# Swaps in a nanobody against RelE

The target is the bacterial addiction module toxin RelE.

Target sequence: MKLEFIYYSTRVERVILGLPKDLLTDFFAVQKMMIENGPNLGLPYTRAMGDGLFEIRLEAKDNIARVFYCTFKKSNIVILHSFIKKTRTTPDRELQLAKKRLKEVKQNG

Starting nanobody, numbered sequentially along the chain: DVQLQESGGGLVQAGGSLRLSCAASGSIDDFDYVGWWRQAPGKEREFVARIFPRLGPSLADSVKGRFTISIDSAENTLALQMNRLKPEDTAVYYCFAHDYGSYWGQGTQVTVSS

Here is the predicted structure of the unmutated complex.
């Protein structure tokens, strides 16, 4: 059974596809590895955040981004939220939005 | 400015069925999700069902197996099929849509007599 990536919404998809080209290239590379090896690659590519929340860790020459996701039903990865990282720590508002969306998705699932 | 208009409410005997409909001024497929909430007299508004265009439907435990939510993309409408209705389902039912903001319809009364 092959992993499928589903975006939480059209707007989440647009944000991902609008990432700087080098970050977007990195995203597709990690996505391919996840399809081949499973939803939890581990560091340096992904990290489990607890309670079913995960992050994809994107890094390029001048930019760092994080993409929050969860598993959904048998074979789906739901992309919940992404942002370009401006500090060493994740801003709390980005994490809380991802957690809110995770809760919404789990209530469906 | 999003406008939501409910229809299909009414009086029905316990065990009966109703189908609610919600028309939206914007494309339903462009929201994060759309759904139904309800409010009984003297109670807080509660979640009934929602549907993510990308992820599919989710229903509150109290209505699972009895209610079905769907989108008709061609007609740009949201529907709630309510079967095996109980007096406890008596409430004003609100159509709801979410994207950057939250949008509510005016509500439609559903009354289930015993």
């Amino acid at each position: 059974m092959k992993l499928e990536f589903i975006y939480y919404s059209t707007r989440v998809e647009r944000v991902i596809l609008g990432l700087p080209k080098d970050l977007l290239t990195d995203f597709f590379a990690v996505q391919k590895m996840m399809i081949e090896n499973g939803p939890n690659l581990g560091l340096p590519y992904t990290r489990a955040m607890g309670d079913g929340l995960f992050e994809i860790r994107l890094e390029a020459k001048d930019n760092i981004a994080r993409v929050f996701y969860c598993t959904f039903k048998k074979s789906n990865i739901v992309i919940l939220h992404s942002f370009i990282k401006k500090t060493r720590t994740t801003p709390d508002r980005e994490l809380q939005l991802a957690k809110k969306r995770l809760k919404e998705v789990k209530q469906n699932g | 400015d999003v406008q939501l208009q409910e229809s299909g409410g009414g009086l029905v005997q316990a065990g009966g069925s109703l189908r609610l409909s919600c028309a939206a001024s914007g494309s339903i497929d462009d929201f994060d999700y759309v759904g139904w909430w309800r409010q009984a007299p003297g109670k807080e508004r509660e979640f009934v069902a929602r549907i993510f265009p990308r992820l599919g439907p989710s229903l509150a435990d109290s209505v699972k197996g009895r209610f079905t939510i769907s989108i008709d993309s061609a007609e740009n409408t949201l529907a709630l099929q309510m079967n095996r209705l109980k007096p406890e389902d008596t409430a004003v039912y609100y159509c709801f849509a979410h994207d950057y903001g939250s949008y509510w319809g005016q509500g439609t009364q559903v009354t289930v007599s015993s």

Every statement about binding here rests on a prediction, with structures and outcomes alike computed rather than measured.

## L55W/G56Y

In the binder's CDR2, Leu55 rests against target Ile6, Phe72 and Val78, while Gly56 grazes target Asn108. Relative to the starting design, this mutant's predicted affinity is sharply lowered. No reliable pose emerges. Two added rings may crowd the site, or the loop may need glycine's flexibility. The starting design remains the running best.

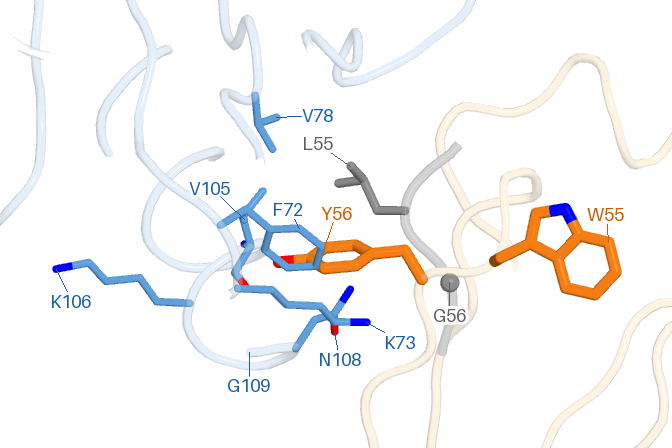
L55W/G56Y laid onto the earlier pose, with old side chains gray, new ones orange, and target residues including Phe72, Val78 and Asn108 blue. In every panel, a dashed line is a polar contact in that particular model; some don't hold up in repeat predictions, and the text doesn't count them.

## L55I

Binder Leu55, on that same hydrophobic patch, now changes alone. Under L55I, the modelled interface becomes stronger. Ile55 keeps target Phe72 and Val78 and trades Ile6 for Tyr8, while binder Phe52 gains target Val105. Branching closer to the backbone probably fits the patch better without adding bulk. L55I is carried forward.

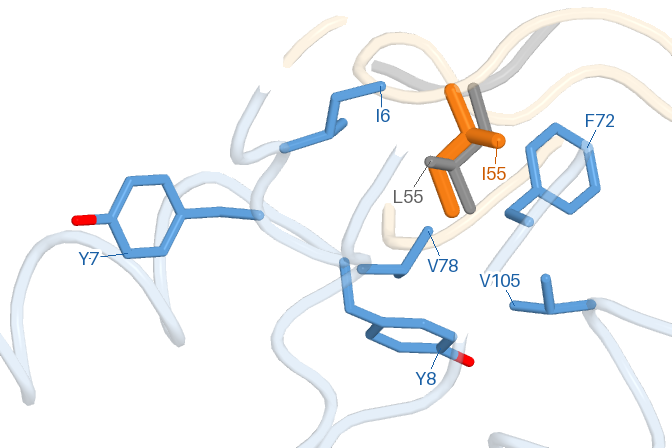
L55I beside target Ile6, Tyr8, Phe72 and Val78.

## D32E/R54H

Binder Asp32, in CDR1, touches target Tyr8, hydrogen-bonds to Ser9 and forms a salt bridge with Arg11. Binder Arg54, in CDR2, lies along target Tyr8 to Thr10, hydrogen-bonding to Thr10 and pairing with Glu13. Under these swaps, computed affinity moves far downward. The complex cannot be placed reliably, perhaps because two charge pairs are disturbed at once.

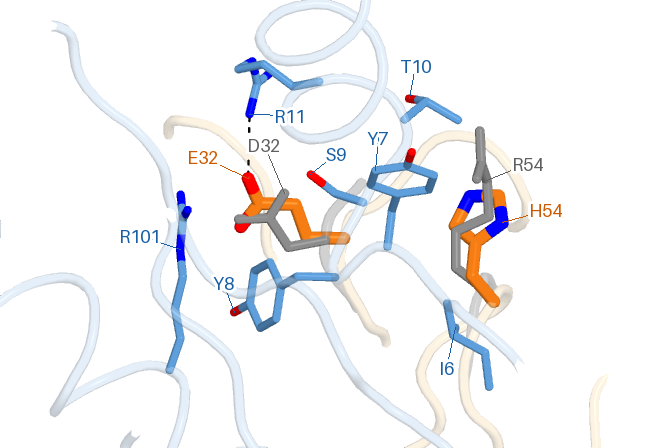
D32E/R54H near target Tyr8, Ser9, Thr10 and Arg11.

## Y100H

Tyr100, in the binder's CDR3, leans on target Arg11. The likely effect of Y100H is that predicted binding gets neither stronger nor weaker. His100 keeps the contact and adds a hydrogen bond to the same arginine, which may just compensate for its smaller ring. The running best keeps Tyr100.

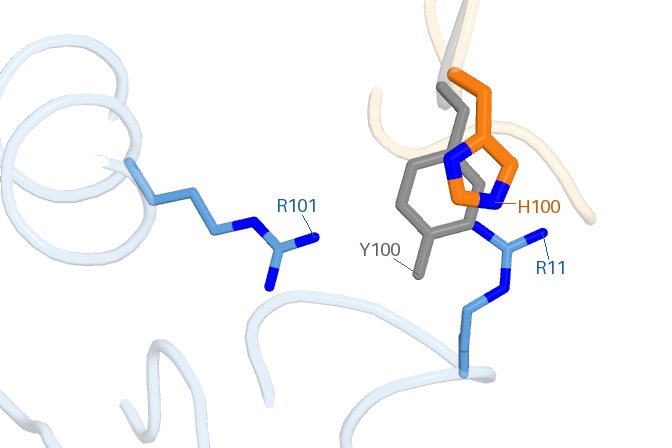
Y100H with target Arg11 and Arg101.

## D32E

This swap lengthens binder Asp32, which meets target Tyr8, Ser9 and Arg11, by one methylene. Flagging D32E: probably looser than the running best in the model. Glu32 retains target Tyr8 and Arg11 and adds a salt bridge to Arg101, but loses the Ser9 hydrogen bond. With charge unchanged, the shorter acid seems to offer the better geometry.

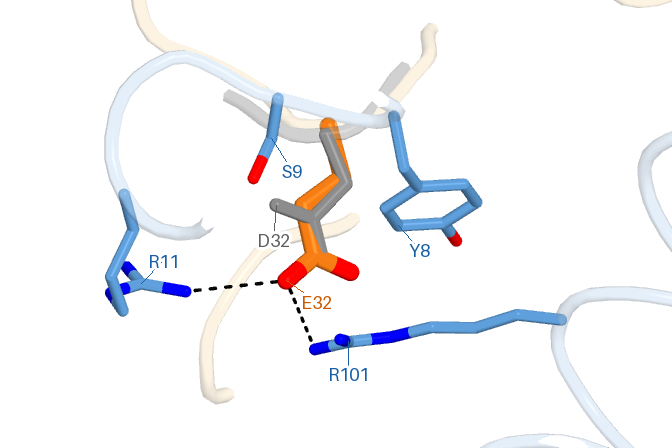
D32E among target Tyr8, Ser9, Arg11 and Arg101.

## F52L/S58N

Consider two CDR2 swaps: binder Phe52 sits against target Tyr8, Glu104 and Val105, and binder Ser58 only brushes target Gln107 and Asn108. Relative to the running best, predicted affinity is lowered. Leu52 reaches only target Tyr8, and binder Tyr33 loses its hydrogen bond to target Glu104. New contacts, including those from binder Asn58 and Gly56 to target Asn108, do not compensate. Losing the broad aromatic face is a plausible cause, though neither swap is isolated.

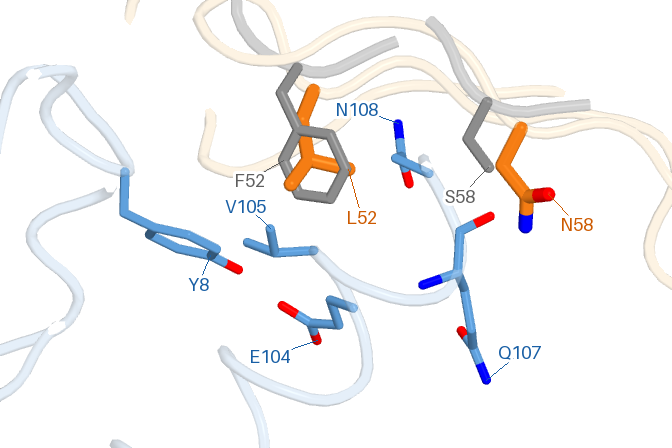
F52L/S58N facing target Tyr8, Glu104, Val105 and Asn108.

## F52L/R54G

Binder Phe52 spans target Tyr8 and the helix bearing Glu104 and Val105, while binder Arg54 follows the target's Tyr8 loop and reaches Glu13. Under F52L/R54G, the modelled interface becomes much weaker. There is no trustworthy pose to inspect. Shrinking both side chains presumably removes too much contact surface, and glycine may also loosen CDR2.

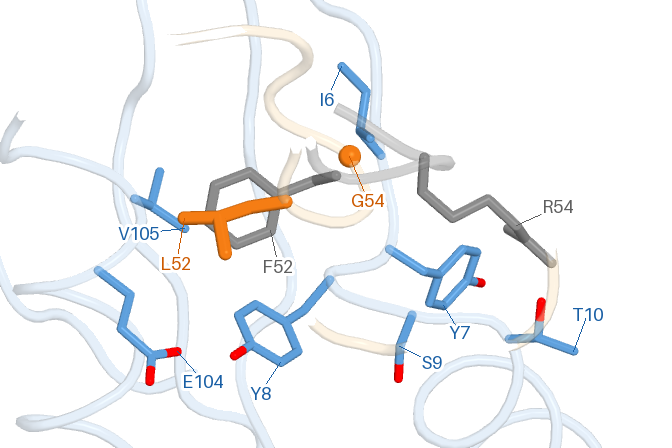
F52L/R54G laid onto the earlier pose, near target Tyr8, Thr10, Glu104 and Val105.

## R54H

Binder Arg54, the partner of target Tyr8 to Thr10 and Glu13, is swapped by itself. Under R54H, expected affinity moves downward. His54 touches target Ser9 and hydrogen-bonds to Thr10, but no longer reaches Glu13, and both it and binder Ile55 lose target Tyr8. That reduced coverage may explain the drop. R54H and D32E each cost less alone than they do together.

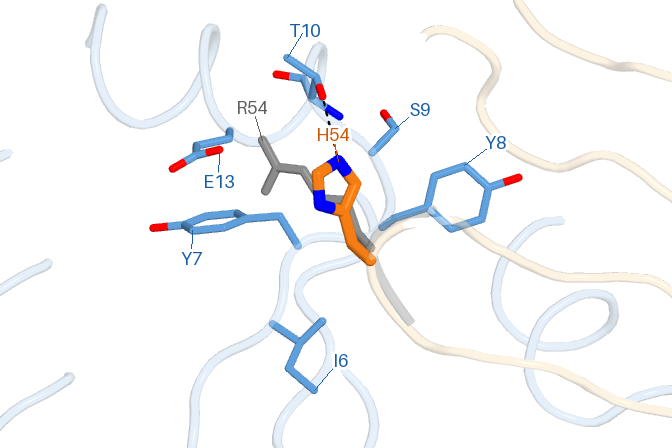
R54H alongside target Tyr8, Ser9, Thr10 and Glu13.

## R54Y

The same binder arginine, with its salt bridge to target Glu13, becomes tyrosine. The predicted effect is that binding stays about the same. Tyr54 lies against target Tyr7, Ser9, Thr10 and Glu13 and hydrogen-bonds to Glu13. Broad packing and a neutral hydrogen bond can apparently stand in for the charge pair. The running best still carries only L55I.

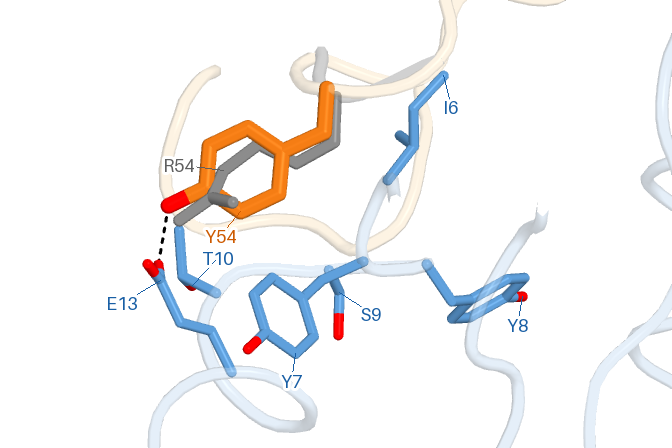
R54Y alongside target Tyr7, Ser9, Thr10 and Glu13.

## D30E/D99V

Binder Asp30 in CDR1 and Asp99 in CDR3 each make only glancing contact with target Arg11 in the running best. Flagging D30E/D99V: predicted to be tighter. Glu30 rests on target Thr10 and forms a salt bridge with Arg14, and both new residues hydrogen-bond through their backbones to target Arg11. Glutamate's extra reach may help, as may valine's influence on the loop, but the credit cannot be divided. Both swaps join L55I.

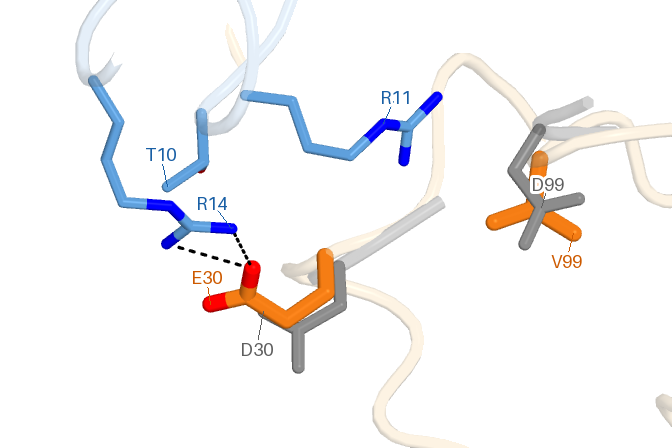
D30E/D99V around target Thr10, Arg11 and Arg14.

## S58Y

Consider S58Y, at a binder serine that now hydrogen-bonds to target Asn108. Relative to the running best, computed affinity is raised. Tyr58 settles against target Phe72 and Val105 and hydrogen-bonds to the Val105 backbone. Binder Arg50 also gains a bond to the backbone of target Glu104. The ring probably covers hydrophobic surface that serine cannot reach while still supplying a hydroxyl. S58Y is carried forward.

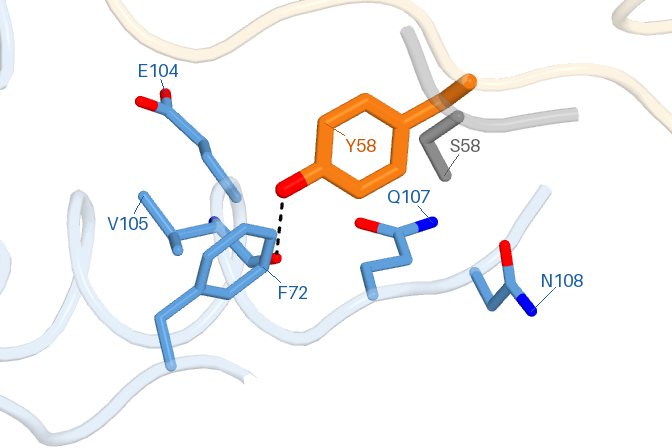
S58Y with target Phe72, Val105 and Asn108.

## R54S

Binder Arg54 now runs along target Tyr7 to Ser9, still bonding to Thr10 and Glu13. Under R54S, the predicted interface becomes far weaker. Ser54 merely skims the target. Binder Glu30 trades packing for a hydrogen bond at target Thr10, while binder Asp29 and Tyr33 lose their bonds to target Thr10 and Glu104, respectively. Serine seems to provide too little grip to replace arginine.

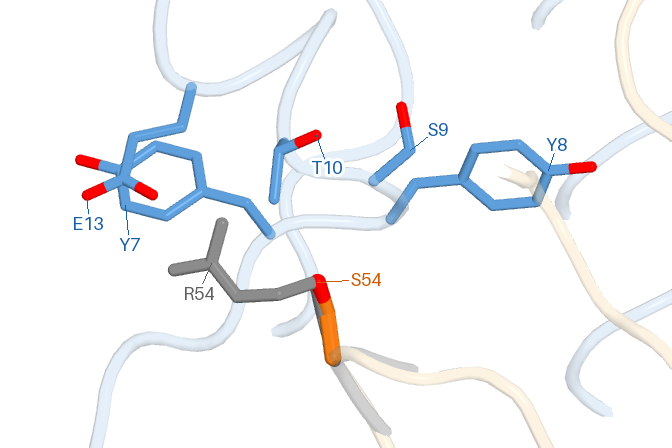
R54S near target Tyr7 to Thr10 and Glu13.

## Y33E

Tyr33, in the binder's CDR1, presses against target Glu104 and hydrogen-bonds to it. Under Y33E, modelled affinity moves steeply downward. No dependable pose results. The swap removes a ring and a hydrogen-bond donor and would put two carboxylates close together, so repulsion is a likely contributor.

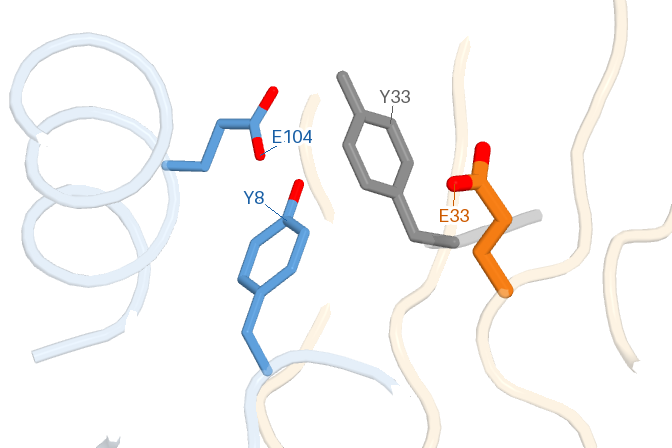
Y33E with target Tyr8 and Glu104.

## R54T

Threonine replaces binder Arg54 along target Tyr7 to Thr10 and Glu13. The expected effect is that binding gets neither stronger nor weaker. Thr54 hydrogen-bonds to the backbone of target Tyr7 and Tyr8 and touches Ser9. Binder Asp29 and Glu30 change contacts as they do with serine, but Tyr33 keeps its bond and Arg50 gains one to the backbone of target Gly109. Threonine's methyl group may orient its hydroxyl in a way serine cannot. The running best keeps Arg54.

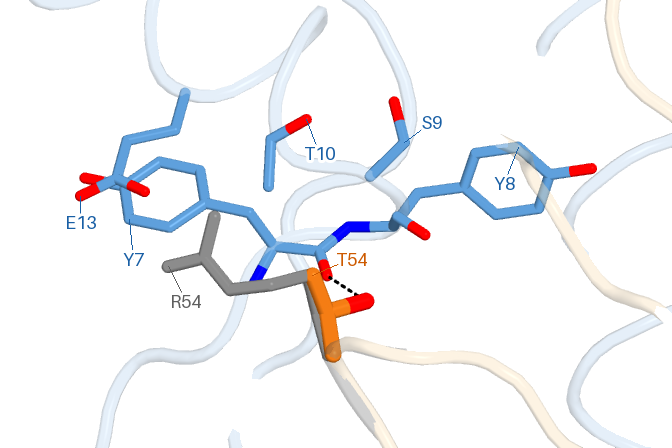
R54T beside target Tyr7, Tyr8 and Ser9.

## R54H on D30E/L55I/S58Y/D99V

Histidine is tried in the current background, where binder Arg54 contacts target Tyr7 to Thr10 and Glu13. Flagging R54H: probably looser than the running best, by prediction. His54 touches target Ser9 and Thr10 and hydrogen-bonds to the latter. It neither reaches target Glu13 like tyrosine nor bonds to the Tyr7 and Tyr8 backbone like threonine, which may explain why it falls short in both backgrounds.

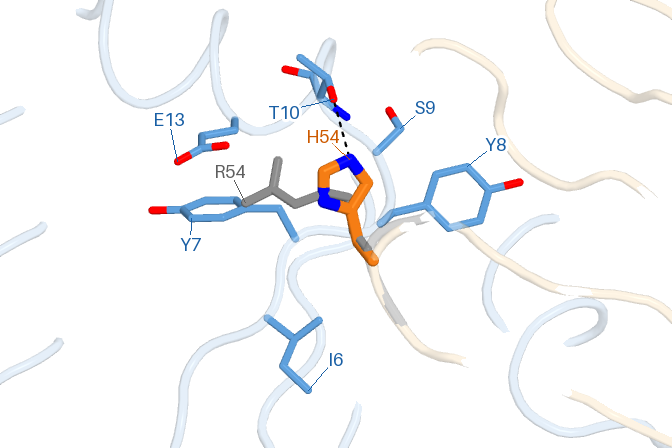
R54H with target Tyr7, Ser9, Thr10 and Glu13.

## R50Y/F52Y

Consider R50Y/F52Y in CDR2. Binder Arg50 hydrogen-bonds to the backbone of target Glu104 and Gln107, and binder Phe52 nestles among target Tyr8, Glu104 and Val105. Predicted affinity is greatly lowered relative to the running best. Without a credible pose, the cause is uncertain: Tyr50 may miss the backbone bonds, or the new hydroxyl on Tyr52 may lack room.

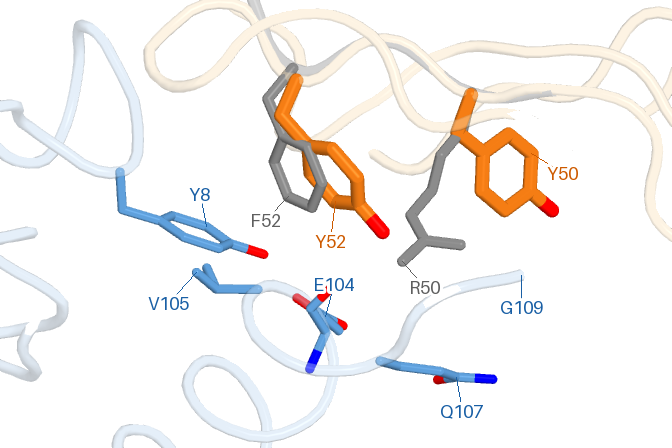
R50Y/F52Y laid onto the earlier pose, near target Tyr8, Glu104, Val105 and Gln107.

## R50H

Binder Arg50, bonded to the backbone of target Glu104 and Gln107, changes alone. Under R50H, the computed interface becomes much weaker. The model again finds no convincing pose. Histidine is shorter and mostly neutral, and probably cannot span backbone carbonyls as arginine's guanidinium group does. Arg50 stays.

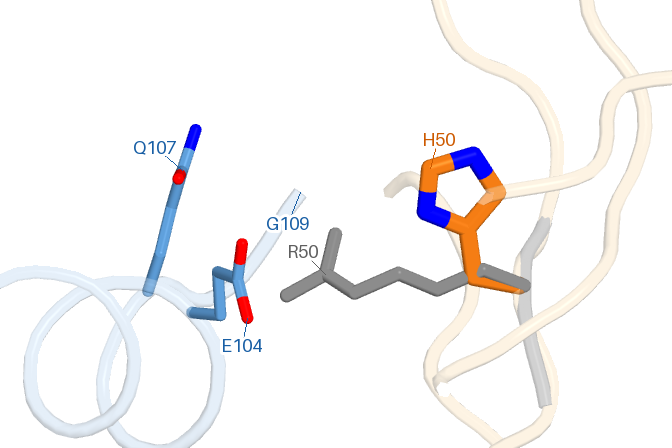
R50H near target Glu104, Gln107 and Gly109.

## D30E/L55I/S58Y/D99V

This combination is the overall best, with a confidently modelled interface and far better predicted binding than the start.

Final sequence: DVQLQESGGGLVQAGGSLRLSCAASGSIDEFDYVGWWRQAPGKEREFVARIFPRIGPYLADSVKGRFTISIDSAENTLALQMNRLKPEDTAVYYCFAHVYGSYWGQGTQVTVSS

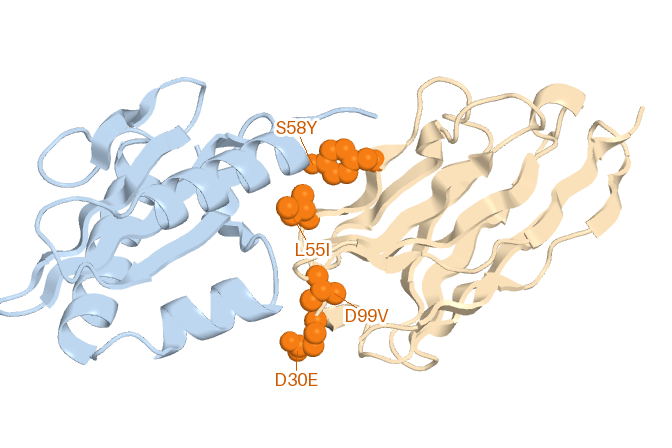
The whole final complex, with the target pale blue, the binder pale orange and the side chains changed by D30E/L55I/S58Y/D99V as orange spheres.

## What RelE wants from a binder

The predictions favor well-fitted hydrophobic side chains over target Ile6, Tyr8, Phe72 and Val105, supplied by binder Phe52, Ile55 and Tyr58. Beside this patch, they favor acids of suitable length, with binder Asp32 meeting target Arg11 and binder Glu30 reaching target Arg14, although Glu30 is tested only together with Val99.

Near the target's C-terminus, the models prefer hydrogen-bond donors with reach: binder Tyr33 for target Glu104, and binder Arg50 for the nearby backbone. Binder position 54 appears to need a firm hold on the target stretch from Tyr7 to Glu13, which arginine, tyrosine and threonine achieve about equally well.

The predictions argue against glutamate at binder position 32 or 33, histidine at 50, and serine or histidine at 54. They also disfavor paired bulky rings at 55 and 56 and every tested combination that replaces Phe52. An added hydrogen bond or salt bridge does not by itself ensure better predicted binding, so each gain should be weighed against the contacts given up.